The target is the anti-sigma F factor antagonist from Bacillota, a protein that helps regulate sporulation. Its binding site here is a largely helical surface that mixes nonpolar side chains with glycines, serines and a few charged residues. The binder is a 112-residue nanobody, numbered sequentially rather than by an antibody scheme. Every structure and binding outcome below is a computed prediction, not a measurement.

Target sequence: MEIEKLICDDCLIMRLRGELDHHQAEQVRAAADEALQDKGLQRLILNLGGLSFMDSAGIGVILGRYKQMQQRQGQMAICEIPRAVAKVLEISGIPRVIPFYKSEIEALRQTARGAAVKRRARQR

Starting nanobody: EVQLVESGGGLVQAGGSLRLSCVASGITLKGSLTAWYRQPPGNERDWVATILGDITLYADSVKGRFTVSRDNAKNTLYLQMNSLEPEDTATYYCWDLRKNIWGQGTLVTVSS

Predicted structure:
């Protein structure tokens, strides 16, 4: 499993490559937890374009990050879902709860809108 | 043999409640991703709720009214349905990812 982390403004982008299974799930979880210690990060984008396989442990990683971003009133999105994992994501119900975008650029654009809306709501 | 058996469906008035059960045999539900789907008459199967560990997800149409849960000791998945509406009329199915299997379904009819 290869994990690339990038920070753009208040957004953490995590690009995952390889197989996301029981053995690799903890590595991704630990990387996300470490980065999200920065409370200034209010958006998380998971780029799944490099994944060749994902099981229920991988679904658990995604759901755990979703809960984490919900707790800080942040935004989460998934992008570049490869064919190899599209079916398991679809039947899990995740695409109906977490926004899915075709590209990282679109995910960045759309989550920036959501983050601005949440900041205004909190200020009110 | 791996089997999921739904029960608890029936006829209920709008505003009423039902609790559906899905008993698993030949597979342990603890740690598995399991879900409730429903198929309204003449329509396709539609996602209702998912549970994995402590995390639950709900379709917008049922959020706040339905609660999914699991009893590991009984190897049973539950769907508590409150404030039922005629649009909730469907055959309800449980599903398990590990074995990619469906139950036989249980019919819920909500009358106005």
């Amino acid at each position: 499993m290869e994990i690339e982390k990038l920070i753009c403004d208040d957004c953490l982008i995590m690009r995952l490559r390889g197989e996301l299974d029981h053995h690799q799930a903890e590595q991704v979880r630990a990387a996300a937890d470490e980065a999200l210690q920065d409370k200034g990060l209010q958006r998380l984008i998971l780029n799944l374009g490099g994944l060749s396989f994902m099981d229920s442990a991988g679904i658990g990683v995604i759901l755990g990050r979703y809960k984490q971003m919900q707790q800080r009133q942040g935004q989460m999105a998934i992008c570049e879902i490869p064919r190899a994992v599209a079916k398991v994501l679809e039947i899990s119900g995740i695409p109906r709860v977490i926004p899915f975008y075709k590209s990282e650029i679109e995910a960045l654009r759309q989550t920036a809108r959501g983050a601005a809306v949440k900041r205004r709501a909190r200020q009110r | 043999e791996v089997q999921l058996v739904e029960s608890g469906g029936g006829l209920v008035q709008a505003g009423g409640s039902l609790r559906l059960s899905c008993v698993a045999s030949g597979i342990t539900l603890k740690g598995s991703l399991t879900a409730w789907y429903r198929q309204p008459p003449g329509n396709e199967r539609d996602w209702v709720a998912t549970i994995l560990g402590d995390i639950t997800l709900y379709a917008d149409s049922v959020k706040g009214r339905f609660t999914v849960s699991r009893d590991n000791a009984k190897n049973t998945l539950y769907l508590q349905m409150n404030s039922l509406e005629p649009e909730d009329t469907a055959t309800y199915y449980c599903w398990d990812l590990r074995k990619n299997i469906w139950g036989q379904g249980t019919l819920v009819t909500v009358s106005s």

In the starting model, the binder's CDR2 lies across target Ile59, Leu63, Tyr66 and Lys67, while its framework and CDR3 meet the stretch from target Val88 to Val97. Each step is compared with the parent sequence, the best design up to that point.

## Step 1: L33M, L52Y, L57M

Together, L33M, L52Y and L57M are computed to be strongly unfavorable. In the parent sequence, CDR1 Leu33 touches target Ile59 and Ser92, CDR2 Leu52 touches target Ile59 and Leu63, and CDR2 Leu57 meets target Leu63, Tyr66, Ile94 and Val97. The variant has no reliable pose, and blame cannot be divided among the substitutions.

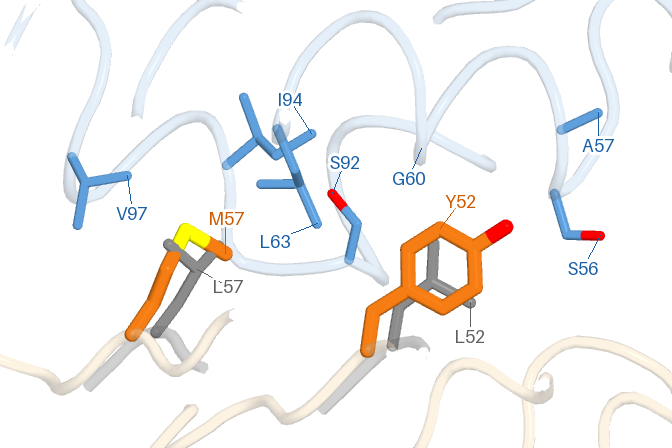
L57M and L52Y near target Ser56, Leu63 and Ile94, with old side chains gray, new ones orange and target residues blue. The close-ups each come from a single predicted structure, whose polar contacts are dashed; the text counts only contacts that most of the models share.

## Step 2: G31S, L52V, L57K

The combination G31S, L52V and L57K is also computed to be strongly unfavorable, and its placement is uncertain. CDR1 Gly31 only grazes target Ser56 in the parent sequence. Valine shortens the reach of binder position 52, and lysine brings charge to a nonpolar contact at 57; either could be costly.

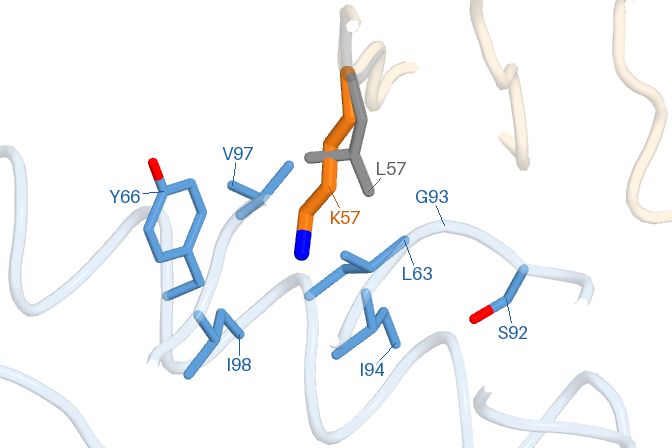
L57K, overlaid on the earlier design's pose, near target Leu63, Tyr66, Ile94 and Val97.

## Step 3: L52F

L52F is computed to be favorable. The phenylalanine keeps leucine's contacts with target Ile59 and Leu63 and adds Ser56 and Gly60. Because glycine has no side chain, a flat ring can plausibly settle close to the helix there. Phe52 enters the parent sequence.

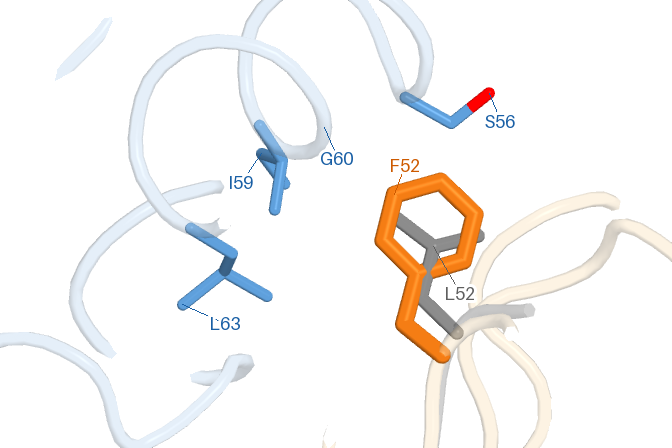
L52F beside target Ser56, Ile59, Gly60 and Leu63.

## Step 4: F52A

With F52A, the change is computed to be strongly unfavorable. No dependable pose emerges once the ring covering target Ser56, Ile59, Gly60 and Leu63 is cut to a methyl group. This suggests that the patch needs substantial nonpolar cover, so Phe52 stays.

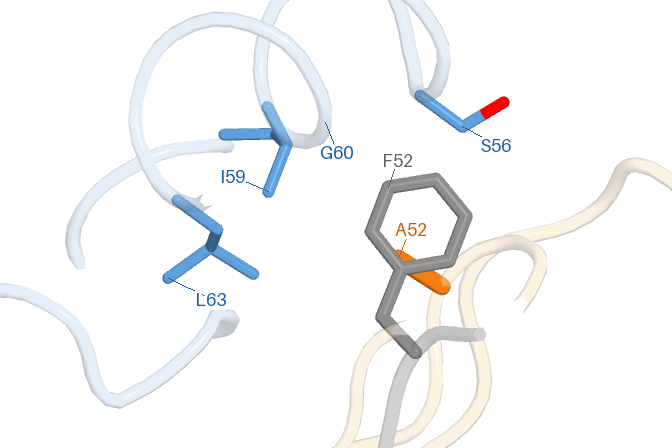
F52A beside target Ser56, Ile59, Gly60 and Leu63.

## Step 5: I55F

In CDR2, I55F is computed to be favorable. Isoleucine in the current parent sequence touches only target Leu63, whereas phenylalanine also reaches Gly64 and Lys67. The ring probably uses the room over this glycine and rests against the lysine's hydrocarbon stem. Phe55 is carried forward.

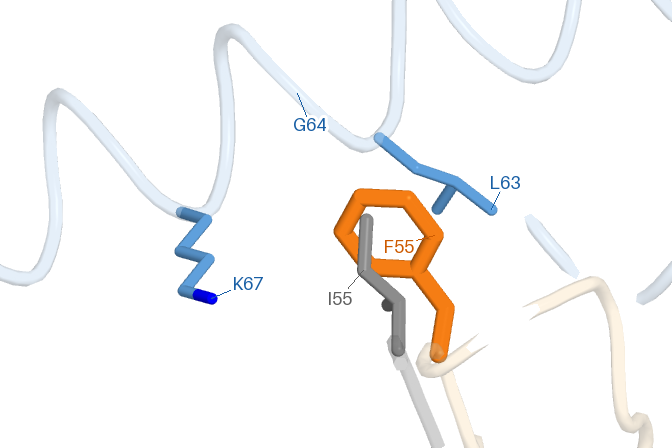
I55F beside target Leu63, Gly64 and Lys67.

## Step 6: L33P

L33P is computed to be strongly unfavorable. Proline still touches target Ile59 but trades Ser92 for Ser56, while binder Phe52 loses its own contact with that Ser56. The short, backbone-constraining ring may distort CDR1 and fail to span the two sides of the site.

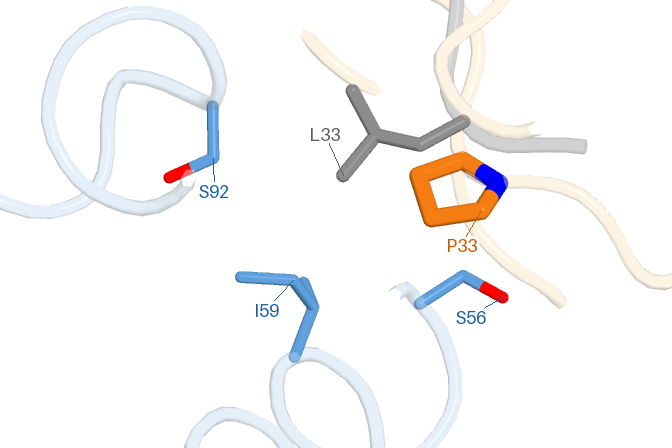
L33P near target Ser56, Ile59 and Ser92.

## Step 7: K30A, F52H

Pairing K30A with F52H is computed to be unfavorable. CDR1 position 30 makes no persistent target contact with either side chain. His52 hydrogen-bonds to the backbone of target Ser56 and keeps Ile59 and Leu63, but loses Gly60. The bond may not repay the cost of burying a more polar ring.

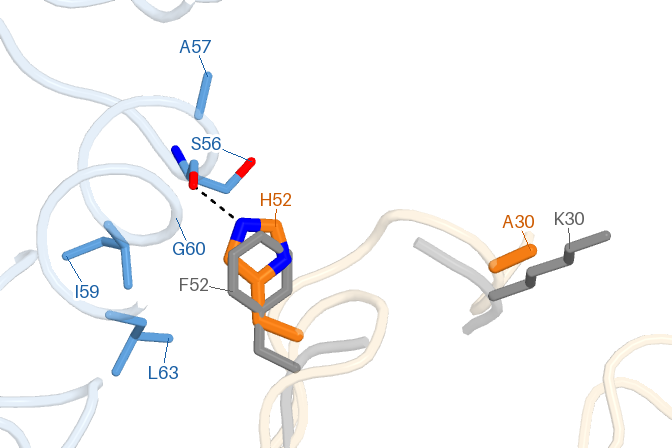
F52H and K30A, with target Ser56, Ile59, Gly60 and Leu63.

## Step 8: T50G, F52Y, Y58M

Three CDR2 substitutions, T50G, F52Y and Y58M, are together computed to be strongly unfavorable, leaving no trustworthy pose. Glycine removes the threonine side chain at a position that hydrogen-bonds to the backbone of target Ser92, and Tyr52 adds a hydroxyl over a nonpolar patch. Binder Tyr58 has no lasting target contact to lose. The individual effects remain unresolved.

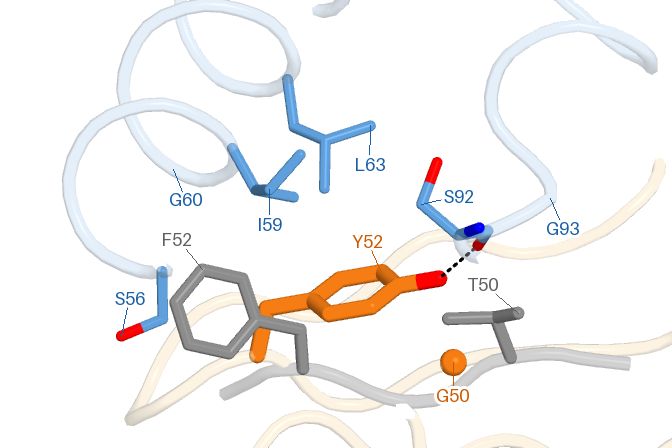
F52Y and T50G near target Ile59, Leu63 and Ser92.

## Step 9: K30A, L97M

K30A with L97M is computed to be favorable. Binder position 30 again stays off the target. In CDR3, Met97 keeps target Val88 and exchanges Ser56 for Ile59, and binder Leu57 picks up target Tyr66. Flexible methionine may fit better between these nonpolar partners, though it is not tested alone. Both substitutions join the parent sequence.

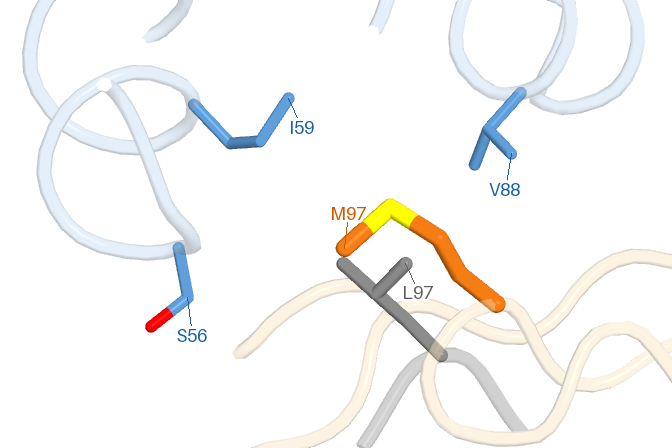
L97M beside target Ser56, Ile59 and Val88.

## Step 10: F52L, F55N

For F52L plus F55N, the outcome is computed to be unfavorable. Leu52 retains target Ser56, Ile59 and Leu63. Asn55 keeps target Leu63 and hydrogen-bonds to Lys67, but gives up Gly64. Binder Met97 gains target Asp55, while binder Trp102 loses target Ile91. An exposed hydrogen bond seems a poor exchange for the surface of two aromatic rings.

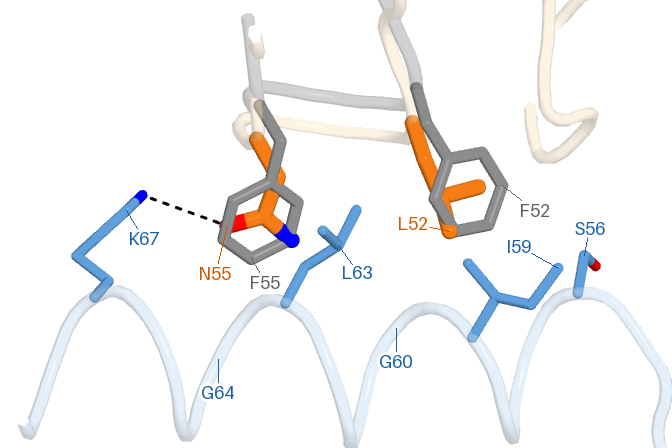
F52L and F55N along target Ile59, Leu63, Gly64 and Lys67.

## Step 11: F52Y, M97K

F52Y and M97K are jointly computed to be strongly unfavorable. Tyr52 keeps the phenylalanine's contacts, adds target Gly60 and hydrogen-bonds to the backbone of target Ser56. Lys97 holds target Val88 but loses Ile59, and binder Trp102 leaves target Ile91. Charge in a nonpolar setting is a plausible cause, but tyrosine may contribute, since every variant carrying it at 52 has fared badly.

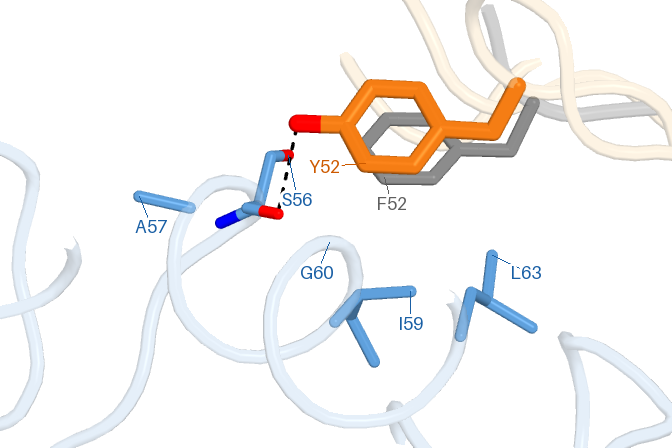
F52Y beside target Ser56, Ile59, Gly60 and Leu63.

## Step 12: L33A, F52I, L57V

The set L33A, F52I and L57V is computed to be strongly unfavorable. Each substitution shrinks a binder side chain: 33 against target Ser92, 52 against Ile59 and Leu63, and 57 against Tyr66, Ile94 and Val97. The model finds no convincing arrangement, suggesting that nonpolar character is insufficient without the right size and shape.

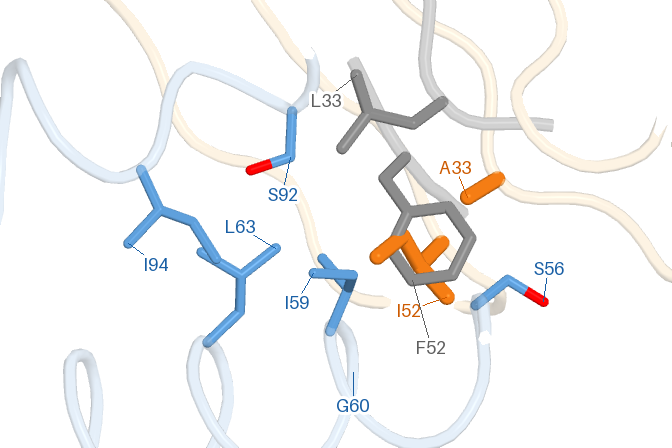
F52I and L33A near target Ile59, Leu63 and Ser92.

## Step 13: L29I, T34N, R98L

L29I and T34N in CDR1, with R98L in CDR3, are computed to be favorable. None of these positions touches the target consistently before or after, so contacts do not explain the gain. An indirect effect on loop shape is possible. All three pass into the parent sequence.

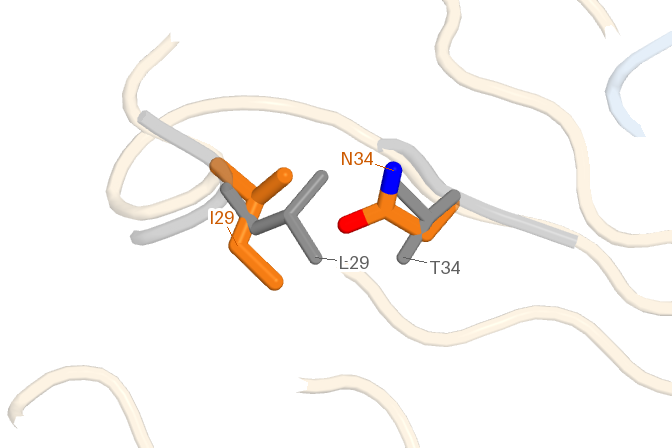
L29I and T34N, with no target residue close enough to be drawn.

## Step 14: L57T

On its own, L57T is computed to be unfavorable. Threonine keeps target Val97 but loses Tyr66 and Ile94, apparently being too short and polar for this cluster. Binder Phe55 shifts from target Gly64 to Tyr66, and binder Phe52 gains target Gly60. In the framework, Asp46 loses its salt bridge to target Arg96 and Trp47 loses target Val97.

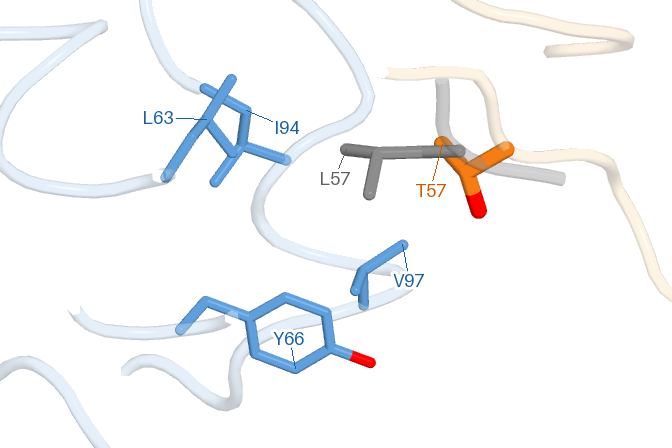
L57T near target Leu63, Tyr66, Ile94 and Val97.

## Step 15: L33M, F55L, T56Q

Combining L33M, F55L and T56Q is computed to be strongly unfavorable. Met33 adds target Ile59 to Ser92, and binder Phe52 gains target Gly60. However, Leu55 keeps only target Leu63, losing Gly64 and Lys67, while binder Leu57 and Trp95 lose target Ile94 and Val88, respectively. Binder position 56 stays clear of the target. The lost ring probably matters, but its share is not isolated.

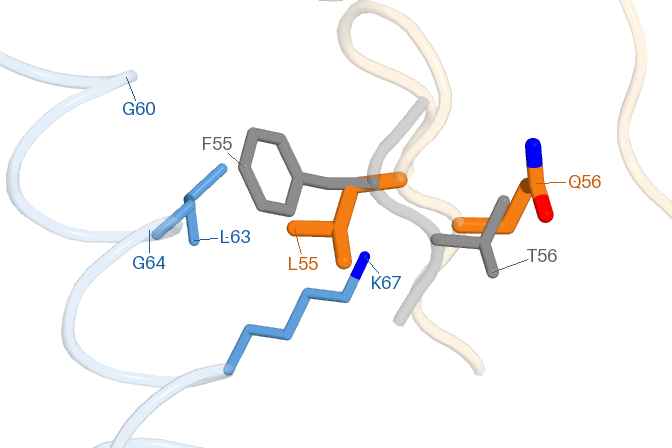
F55L and T56Q near target Leu63, Gly64 and Lys67.

## Step 16: L33Y

The single substitution L33Y is computed to be strongly unfavorable. Leucine rests against target Ser92, whereas the tyrosine variant cannot be placed reliably. Taken with the proline result, this suggests a confined space that suits leucine's particular shape.

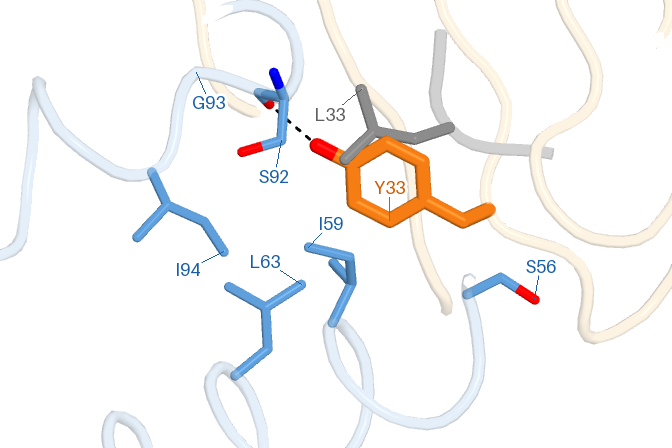
L33Y near target Ile59, Leu63, Ser92 and Ile94.

## The resulting design

The best design is the parent sequence established in step 13, carrying L29I, K30A, T34N, L52F, I55F, L97M and R98L. It is predicted to bind far better than the starting nanobody, with a confidently modelled interface.

Final sequence: EVQLVESGGGLVQAGGSLRLSCVASGITIAGSLNAWYRQPPGNERDWVATIFGDFTLYADSVKGRFTVSRDNAKNTLYLQMNSLEPEDTATYYCWDMLKNIWGQGTLVTVSS

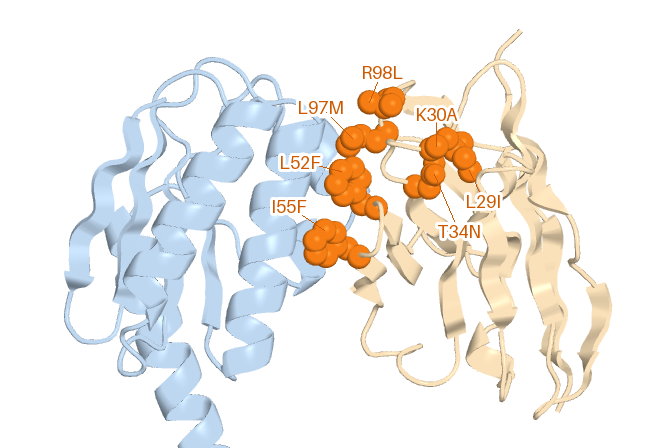
The whole final complex, with the target pale blue, the binder pale orange and side chains that differ from the start as orange spheres.

## What this target wants

The predictions favor broad nonpolar cover from CDR2: phenylalanine at 52 over target Ser56, Ile59 and Leu63, phenylalanine at 55 over target Leu63, Gly64 and Lys67, and leucine at 57 against target Tyr66, Ile94 and Val97. They also favor leucine at binder position 33 beside target Ser92 and, less certainly, methionine at 97 between target Ile59 and Val88.

Around this core, binder Tyr37 and Thr50 hydrogen-bond to the backbones of target Ile91 and Ser92, and binder Asp46 pairs with target Arg96. Binder Trp47 covers target Gly93, Arg96 and Val97, while Trp95 and Trp102 meet target Ile91. None of these is varied alone, so their value is inferred from the model.

The predictions argue against shrinking binder positions 52, 55 or 57, and against proline or tyrosine at 33. Polar or charged replacements at 52, 55, 57 and 97 appear only in less favorable designs, even when they add a hydrogen bond, although most come with other substitutions. Close-fitting nonpolar side chains are what the modelled interface rewards most consistently.